The target is a late embryogenesis abundant protein from Syntrophus, and the sequence shown may be only one domain of it. The binder is a 72-residue minibinder.

Target sequence: MKNARLLLVLWLIFWGLFACSHQQMIRKPEFIKISEVELLDINKENVTLRVRTLFHNPNPFGCSVENTTFNTYIDGQPLGASRIQGTLNIKGNENFELLLDSRLLLASLPKVLFSIFQKPNVEVEVIGQTILVTALSNMTFSFHPKSRVAVKNRMKNMIRTKILSRLTESRSISFPFSVSGQ

Starting design: SEEEKKEIEEKLKSILKQFSDNFDLIDILKEIAKKTDDPEVKKEVKKTIKESYKVLKELDKEWQYYAKKLAQ

Here is the predicted structure of the unmutated complex.
Amino acid sequence: MKNARLLLVLWLIFWGLFACSHQQMIRKPEFIKISEVELLDINKENVTLRVRTLFHNPNPFGCSVENTTFNTYIDGQPLGASRIQGTLNIKGNENFELLLDSRLLLASLPKVLFSIFQKPNVEVEVIGQTILVTALSNMTFSFHPKSRVAVKNRMKNMIRTKILSRLTESRSISFPFSVSGQ
Amino acid sequence: SEEEKKEIEEKLKSILKQFSDNFDLIDILKEIAKKTDDPEVKKEVKKTIKESYKVLKELDKEWQYYAKKLAQ
């Protein structure tokens, strides 16, 4: 009788430890794609880009995404460290989108503009983390999405409009002309 | 062939668009350099404009090649 009560207590302790271990099985969101890069604002003091990043919540329960911090790179050029202060609520087994707004490091702007104007697509890389808040616990979710994103003519036209004070227009170029190094 | 001629003409149109985008980029970079007080940005603008002239030089070579091919 004494040994049976001890075994029951040990069995209950084992199941308690097992239950705690089992809660660590909250699954991280899964990266789907970087769907778009948008220009939100451009002026002499600020350039702001938005990277739309699509994820899937594989958990059957909802959670919230809080205090996201990240660094974005376009063709290897750093956009600078950024953060999102708000909370995003997501449902279980649903896709959700992070809107990753970055104020560009101005030193990166010339090379980022070169990539936007010279290439049909650019490589976008985001290195970040956020806090997933569930009913049971919080966890840190680290993410490192990387993909090629098409450069839309609309983005180039917005830059022309904001910087060159032109709507959308094609420059007329007469040939032959020689482009020589200075 | 008529089909080859059309393909060359589309390539030449694409090259013209790339010329236009390159000149616009150079103009944009010049405007940024005028409006910024940051010397590092001015340095990067100068470097990037130099890279853009290299692209224009390669586009000119490509233009000459396809223009000559079309005239044959």

Every structure and every outcome below is a computer prediction; nothing here has been tested in a laboratory.

### Positions 23, 25 and 51

What happens if two side chains on helix 1 are reshaped, F23->L and L25->I, while helix 2 takes a shorter acid, E51->D?

With F23->L, L25->I and E51->D together, the modelled interaction gets weaker, so the working design stays as it was. L23 still rests on the target's R171 and I173, as F23 did, and D51 still touches F114. I25 keeps L113, F114 and F117 but loses Q118. A few contacts even appear near the end of helix 2, including a hydrogen bond from D60 to the backbone of F177. One plausible reason for the loss is that L23 offers less surface than the aromatic ring it replaces, though the three changes can't be separated.

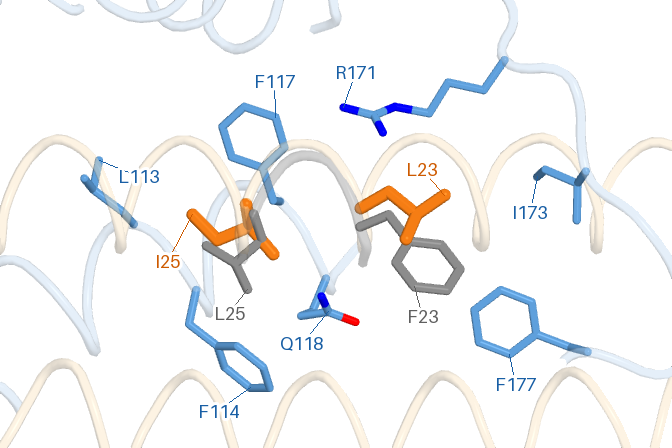
Binder changes F23->L and L25->I, with the old side chains in gray, the new ones in orange and target residues L113, F114, F117, Q118, R171, I173 and F177 in blue. Throughout, dashed lines are the polar contacts of just the one model drawn; a bond that most other predictions lack is treated as absent in the text.

### Positions 20 and 24

Can helix 1 take a large aromatic at S20->Y and a reversed charge at D24->K?

The calculation strongly disfavors S20->Y with D24->K, and neither is kept. In the working design, S20 hydrogen-bonds to the backbone of the target's R171, and D24 forms salt bridges with R160 and R171. The model can't place this mutant reliably, so its new contacts can't be read. Charge offers a likely explanation: a lysine at 24 would face arginines that the aspartate had been pairing with. What Y20 contributes remains unknown.

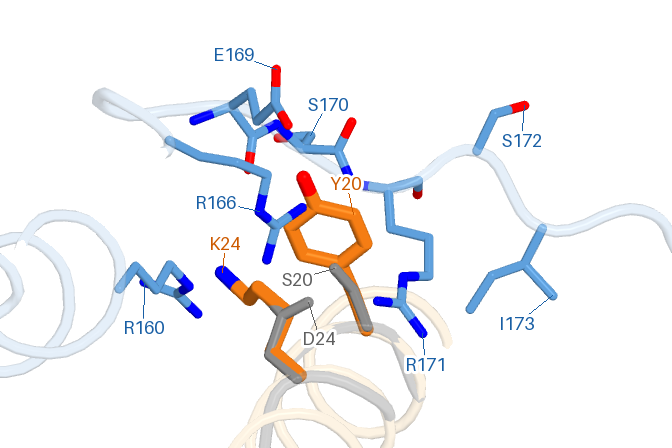
Binder changes S20->Y and D24->K, laid onto the earlier design's pose, near target residues R160, R166, E169, S170, R171, S172 and I173.

### Positions 16, 21 and 31

What if helix 1 loses two acids to leucine, D21->L and E31->L, and L16->V trims a third position?

The modelled interaction gets much weaker with L16->V, D21->L and E31->L, and the working design is unchanged. Before the changes, L16 lies against the target's F175, D21 makes salt bridges with K156 and R160, and E31 sits against I163. Afterwards the binder has no dependable position on the target. Leucine can't pair with a lysine or an arginine, so the loss of D21's charge probably hurts, but the mutant doesn't show how much each change matters.

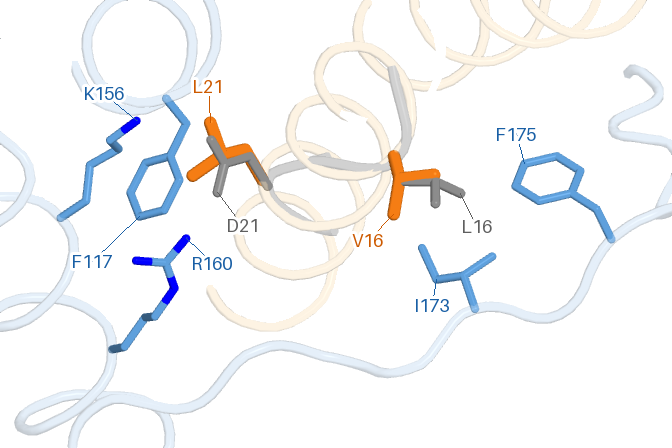
Binder changes L16->V and D21->L, laid onto the earlier design's pose, near target residues F117, K156, R160, I173 and F175.

### Positions 23, 28 and 48

How does the binder respond to F23->Y and I28->R on helix 1, along with T48->F on helix 2?

F23->Y, I28->R and T48->F are heavily disfavored by the calculation as a set, and all three are dropped. I28 is surrounded by the target's F117, I159, I163 and L164, while T48 touches P110 and F114, and F23 lies on R171 and I173. No trustworthy arrangement emerges for the mutant. The most likely culprit is R28, because a charged side chain is a poor match for such a greasy setting, although the other two changes could also contribute.

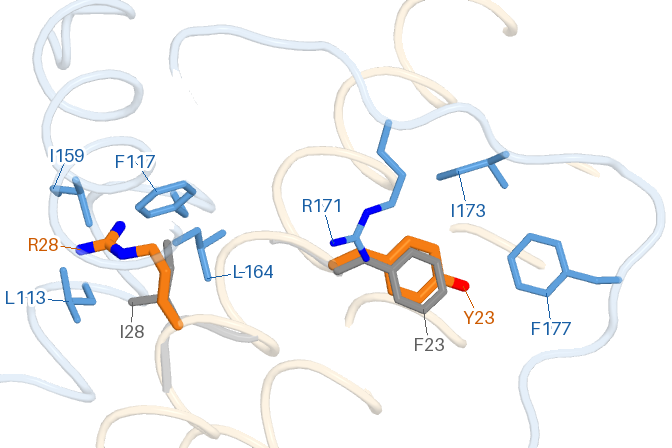
Binder changes F23->Y and I28->R, laid onto the earlier design's pose, near target residues L113, F117, I159, L164, R171, I173 and F177.

### Positions 29, 35 and 57

Does a bigger ring at L29->F help when it comes with K35->H on helix 1 and K57->G on helix 2?

The mutant with L29->F, K35->H and K57->G has a weaker modelled interaction, and the working design carries on without it. This is despite F29 reaching more of the target: L29 touches P110 alone, while F29 adds L113 and F114. H35 still rests against K44, as K35 did, and position 57 has only slight contact with V179 either way. D27 even gains a salt bridge with R166. The contacts therefore don't explain the result, and a longer contact list is no guarantee of a better prediction.

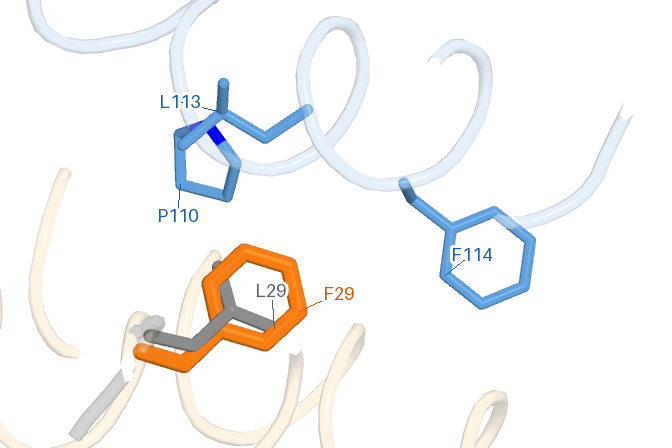
Binder change L29->F near target residues P110, L113 and F114.

### Positions 35 and 53

What if two side chains shrink to asparagine, K35->N on helix 1 and Y53->N on helix 2?

K35->N and Y53->N are favored by the calculation, and both join the working design. The contacts themselves thin out. K35 had rested against the target's K44, which N35 only grazes, and Y53's light touch on V179 and Q182 disappears. A reasonable inference is that removing a positive charge from beside the target's lysine brings some relief. Y53 had little contact to lose, but its share in the gain can't be ruled out.

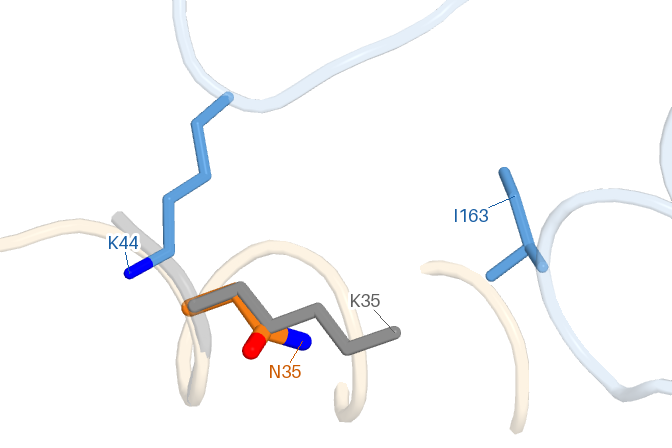
Binder change K35->N near target residues K44 and I163.

### Positions 22, 28 and 63

Can helix 1 accept N22->Q and a very large I28->W, with W63->V on helix 2?

With N22->Q, I28->W and W63->V, the modelled interaction becomes much weaker, and the working design stays put. N22 hydrogen-bonds to the target's Q118, I28 nestles among F117, I159, I163 and L164, and W63 makes only slight contact with F177. The mutant's placement is too uncertain to read. Tryptophan is greasy enough for position 28 but far bulkier than isoleucine, so crowding is a fair guess, with the other two changes still in play.

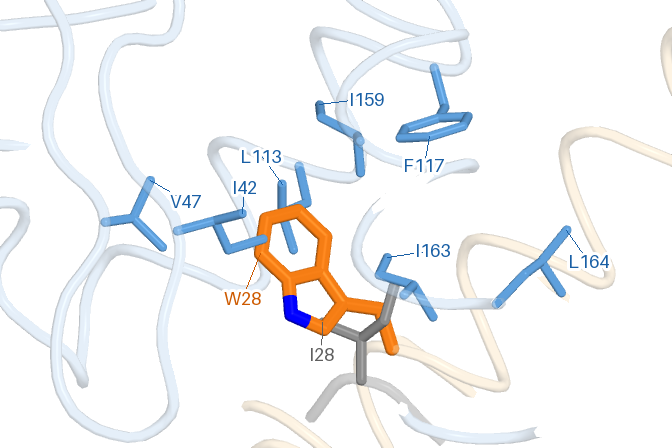
Binder change I28->W near target residues I42, V47, L113, F117, I159, I163 and L164.

### Positions 27, 33 and 35

What follows from D27->S, A33->E and a return to lysine at N35->K, all on helix 1?

The calculation strongly disfavors D27->S, A33->E and N35->K in combination, so N35 remains in the working design. D27 had contacted the target's L164 and formed a salt bridge with R171; S27 merely brushes L164. Position 33 has no steady contact before or after, and K35 loses the slight touch N35 had on K44. The binder also shifts, and D24 loses its own salt bridge with R171. Losing the charge at 27 probably matters, since serine can't replace an acid beside an arginine.

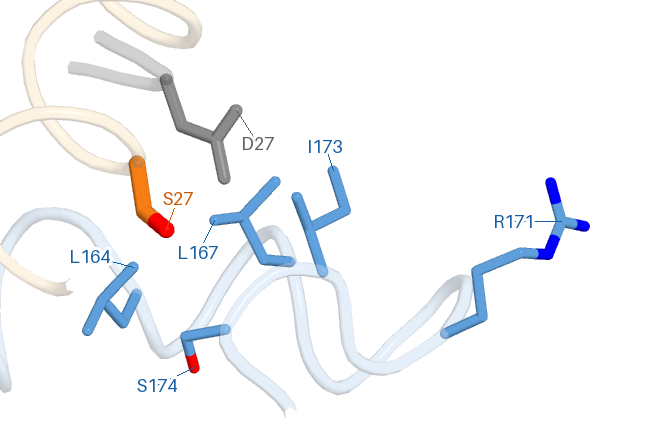
Binder change D27->S near target residues L164, L167, R171, I173 and S174.

### Positions 20, 23 and 28

Do three changes on helix 1, S20->L, F23->Y and I28->L, work together?

S20->L, F23->Y and I28->L leave the modelled interaction much weaker, and none is adopted. S20's hydrogen bond to the backbone of the target's R171 is one that a leucine side chain can't make, which is a likely cost. F23 had been lying on R171 and F175, and I28 against F117, I159, I163 and L164. Because the mutant finds no settled pose, the fate of those last two sets of contacts is unclear, and so is the effect of I28->L by itself.

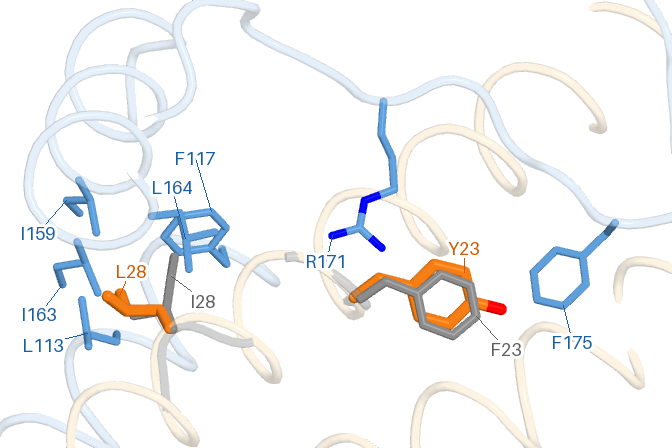
Binder changes F23->Y and I28->L, laid onto the earlier design's pose, near target residues L113, F117, I159, I163, L164, R171 and F175.

### Positions 17, 28 and 40

What about K17->Q and I28->L on helix 1, paired with a charge swap, E40->K, at the start of helix 2?

This time the calculation favors the mutant, and K17->Q, I28->L and E40->K all enter the working design. K17 had sat close to the target's K156, and like charges repel, so the neutral Q17 may ease that strain. L28 keeps F117, I163 and L164 and trades I159 for R160. Position 40 only skims A107 throughout. The binder also shifts: D21 gives up its salt bridge with R160 but now lies on K156, and F23 and F19 lose contacts. The gain belongs to the set.

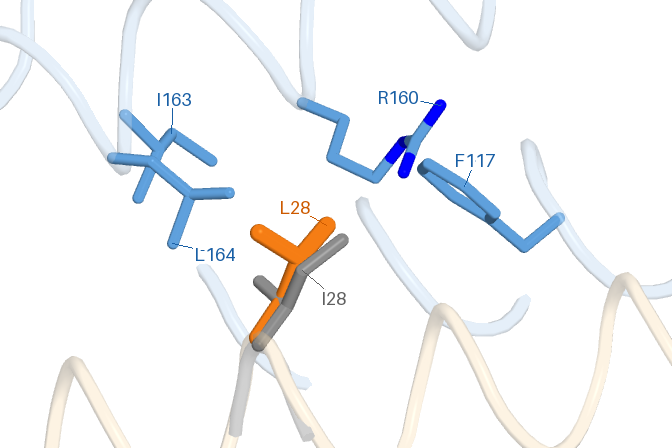
Binder change I28->L, with the old binder laid onto the new pose, near target residues F117, R160, I163 and L164.

### Positions 25, 34 and 44

How much depends on L25->N and K34->E in helix 1 and E44->N in helix 2?

A great deal, it seems: with L25->N, K34->E and E44->N, the modelled interaction becomes much weaker, and the working design is kept. L25 had been set against the target's L113, F114 and F117, and E44 against A107 and P110, while K34 had a slight touch on R171. All three positions lose steady contact, and the binder adopts a different pose. Polar asparagine is a poor substitute for leucine among greasy residues, which is the likeliest reason, though not one this mutant isolates.

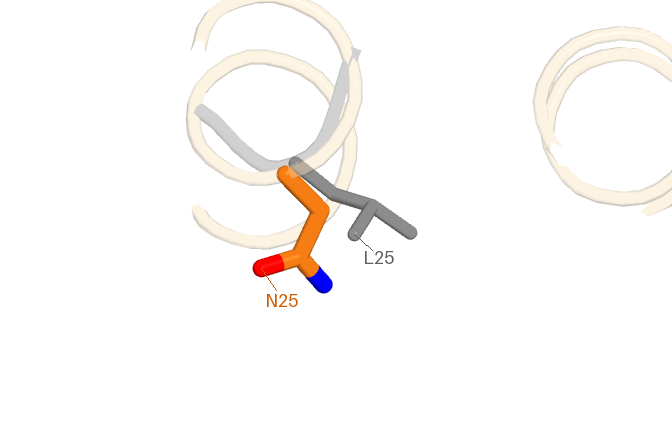
Binder change L25->N, with the old binder laid onto the new pose and no target residue close enough to be drawn.

### Positions 24, 34 and 41

Would D24->Y and K34->W on helix 1, with V41->I on helix 2, give the binder a better grip?

D24->Y, K34->W and V41->I are strongly disfavored by the calculation, and the working design doesn't change. D24 lies against the target's R160, K34 barely reaches R171, and V41 rests on L106 and A107. The model can't settle on a pose for the mutant. At position 24, tyrosine gives up the negative charge next to an arginine, which probably counts against it. Whether the bulkier residues at 34 and 41 do harm as well is left open.

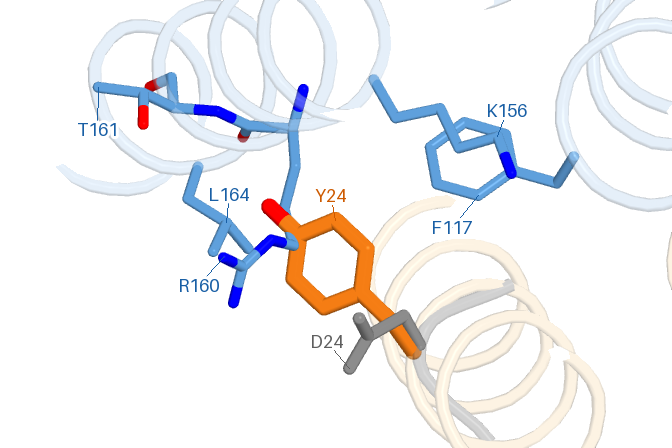
Binder change D24->Y, laid onto the earlier design's pose, near target residues F117, K156, R160, T161 and L164.

### Positions 24 and 29

What if D24->M replaces the acid with a long greasy side chain while L29->I changes the shape of its neighbor?

The modelled interaction gets much weaker with D24->M and L29->I, and neither is carried forward. Here the new pose can be read. M24 still lies on the target's R160 and adds L164, and I29 stays on P110. Elsewhere, N35 loses a hydrogen bond to R171, and V55 loses Q118. Methionine keeps the contact with R160 but not the charge, and that may be what costs the design.

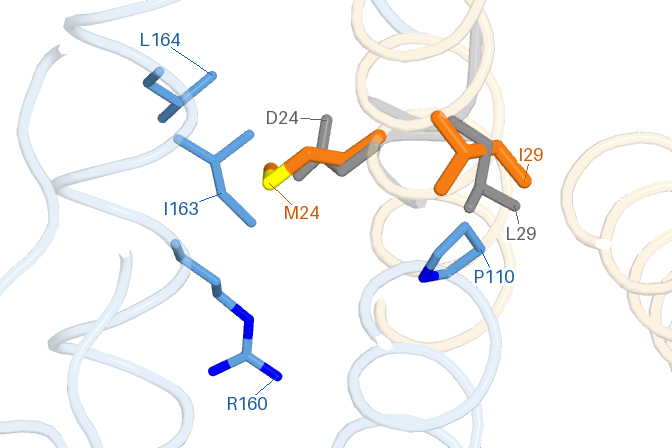
Binder changes D24->M and L29->I, with the old binder laid onto the new pose, near target residues P110, R160, I163 and L164.

### Positions 22 and 29

Can helix 1 tolerate a longer amide at N22->Q together with a smaller L29->V?

N22->Q with L29->V yields a weaker modelled interaction, so the working design keeps N22 and L29. Little in the contacts accounts for this. Q22 still hydrogen-bonds to the target's Q118, V29 still touches P110, and I32 picks up L109 and L167. Valine is smaller than leucine and may fill the space beside P110 less well, but that is only a tentative reading.

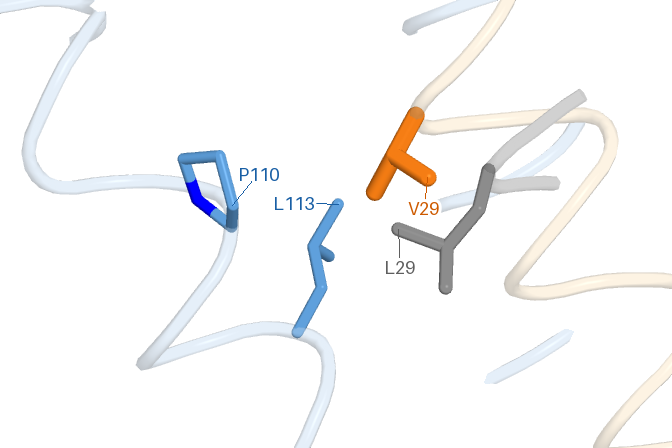
Binder change L29->V near target residues P110 and L113.

### Positions 25 and 41

What does the binder make of L25->I on helix 1 and V41->Y on helix 2?

L25->I and V41->Y are heavily disfavored by the calculation, and both are set aside. L25 sits against the target's L113, F114 and F117; V41 sits against L106 and A107. With both changed, the binder's position becomes uncertain. Tyrosine is much larger than valine, so it may not fit where V41 did. Isoleucine is as greasy as leucine but differently shaped, and its part in the loss can't be told apart.

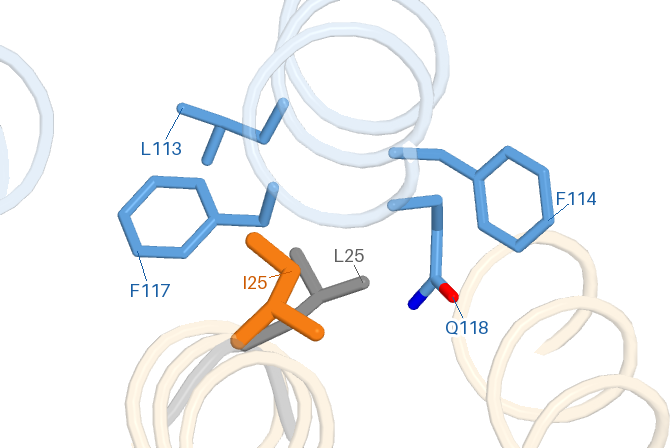
Binder change L25->I, laid onto the earlier design's pose, near target residues L113, F114, F117 and Q118.

### Positions 35, 51 and 52

What if helix 1 gets a large aromatic at N35->W while helix 2 takes E51->K and S52->A?

N35->W, E51->K and S52->A make the modelled interaction stronger, and all three become part of the working design. N35 had touched the target's L167 and hydrogen-bonded to R171. W35 exchanges those for a broad set of neighbors, I42, N43, K44, L106, I163 and R166, and its backbone hydrogen-bonds to K44. K51 remains on F114, and A52 keeps only a faint touch there. The large aromatic surface of W35 is the likeliest source of the gain, though its two companions may help.

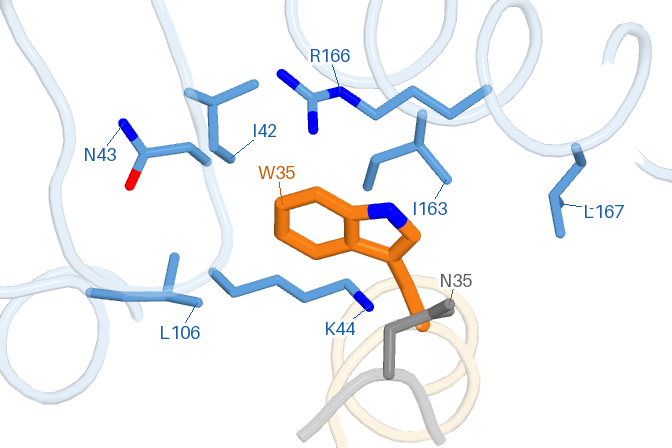
Binder change N35->W near target residues I42, N43, K44, L106, I163, R166 and L167.

### Positions 41 and 48

Does it matter if two similarly sized side chains on helix 2 trade character, V41->T and T48->V?

Apparently not: V41->T and T48->V leave the prediction about where it was, and the working design keeps V41 and T48. T41 still rests on the target's L106 and A107, and its side chain adds a hydrogen bond to the backbone of A107. V48 stays on P110 and F114 and also reaches K111. Threonine and valine are close in size, which may be why the swaps are tolerated.

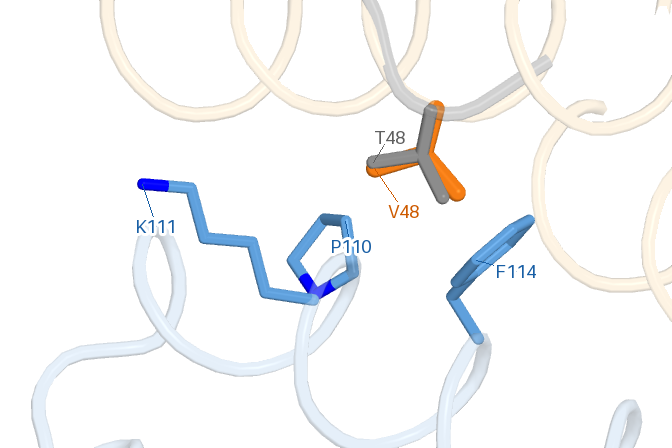
Binder change T48->V near target residues P110, K111 and F114.

### The overall best

The best design is the one carrying K17->Q, I28->L, K35->W, E40->K, E51->K, S52->A and Y53->N relative to the start. Its predicted interaction is far stronger than the starting design's, and its modelled interface is confident.

Final design: SEEEKKEIEEKLKSILQQFSDNFDLIDLLKEIAKWTDDPKVKKEVKKTIKKANKVLKELDKEWQYYAKKLAQ

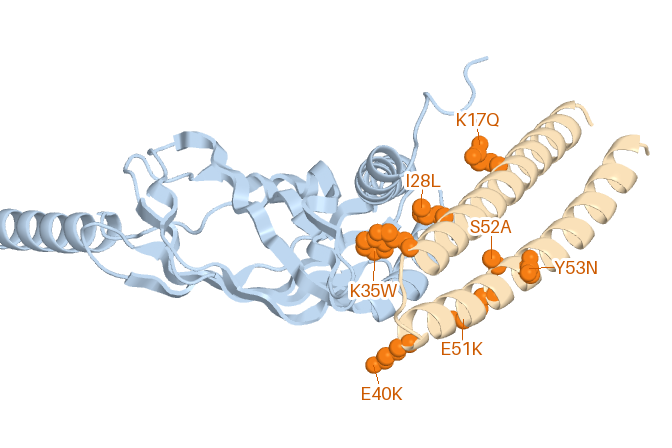
The whole final complex, with the target in pale blue, the binder in pale orange and the side chains that differ from the start as orange spheres.

### What this target wants from a binder

The predictions favor a greasy stripe along helix 1. L25 meets the target's L113, F114 and F117, L28 meets F117, I159 and R160, L29 meets P110, and I32 meets I159 and I163. Leucine is the safest choice at 25 and 29, since every replacement tried there came in a weaker mutant. Position 28 accepts leucine in the best design, while arginine and tryptophan appeared only in mutants that lost their pose.

Beside that stripe, the predictions favor acids facing the target's basic residues: D21 toward K152, D24 toward K156 and E31 toward R160. Lysine, tyrosine and methionine at 24 all came with large losses. Positive charge looks unwelcome at 17, near K156, and at 35, near K44. Position 35 instead suits a broad aromatic, with W35 spanning I42, N43, K44, L106, I163 and R166.

Helix 2 adds smaller contacts. V41 covers L106 and A107, and T48 covers P110 and F114; valine and threonine both seem acceptable at either position, while bulkier residues there appeared only in failing mutants. E44, K51 and V55 complete this side against A107, P110 and F114.

Every mutant combined at least two changes, so these are leanings rather than proofs for any single residue. The predictions favor keeping the greasy stripe and its acids intact, avoiding polar or oversized replacements within the stripe, and looking for gains at its edges.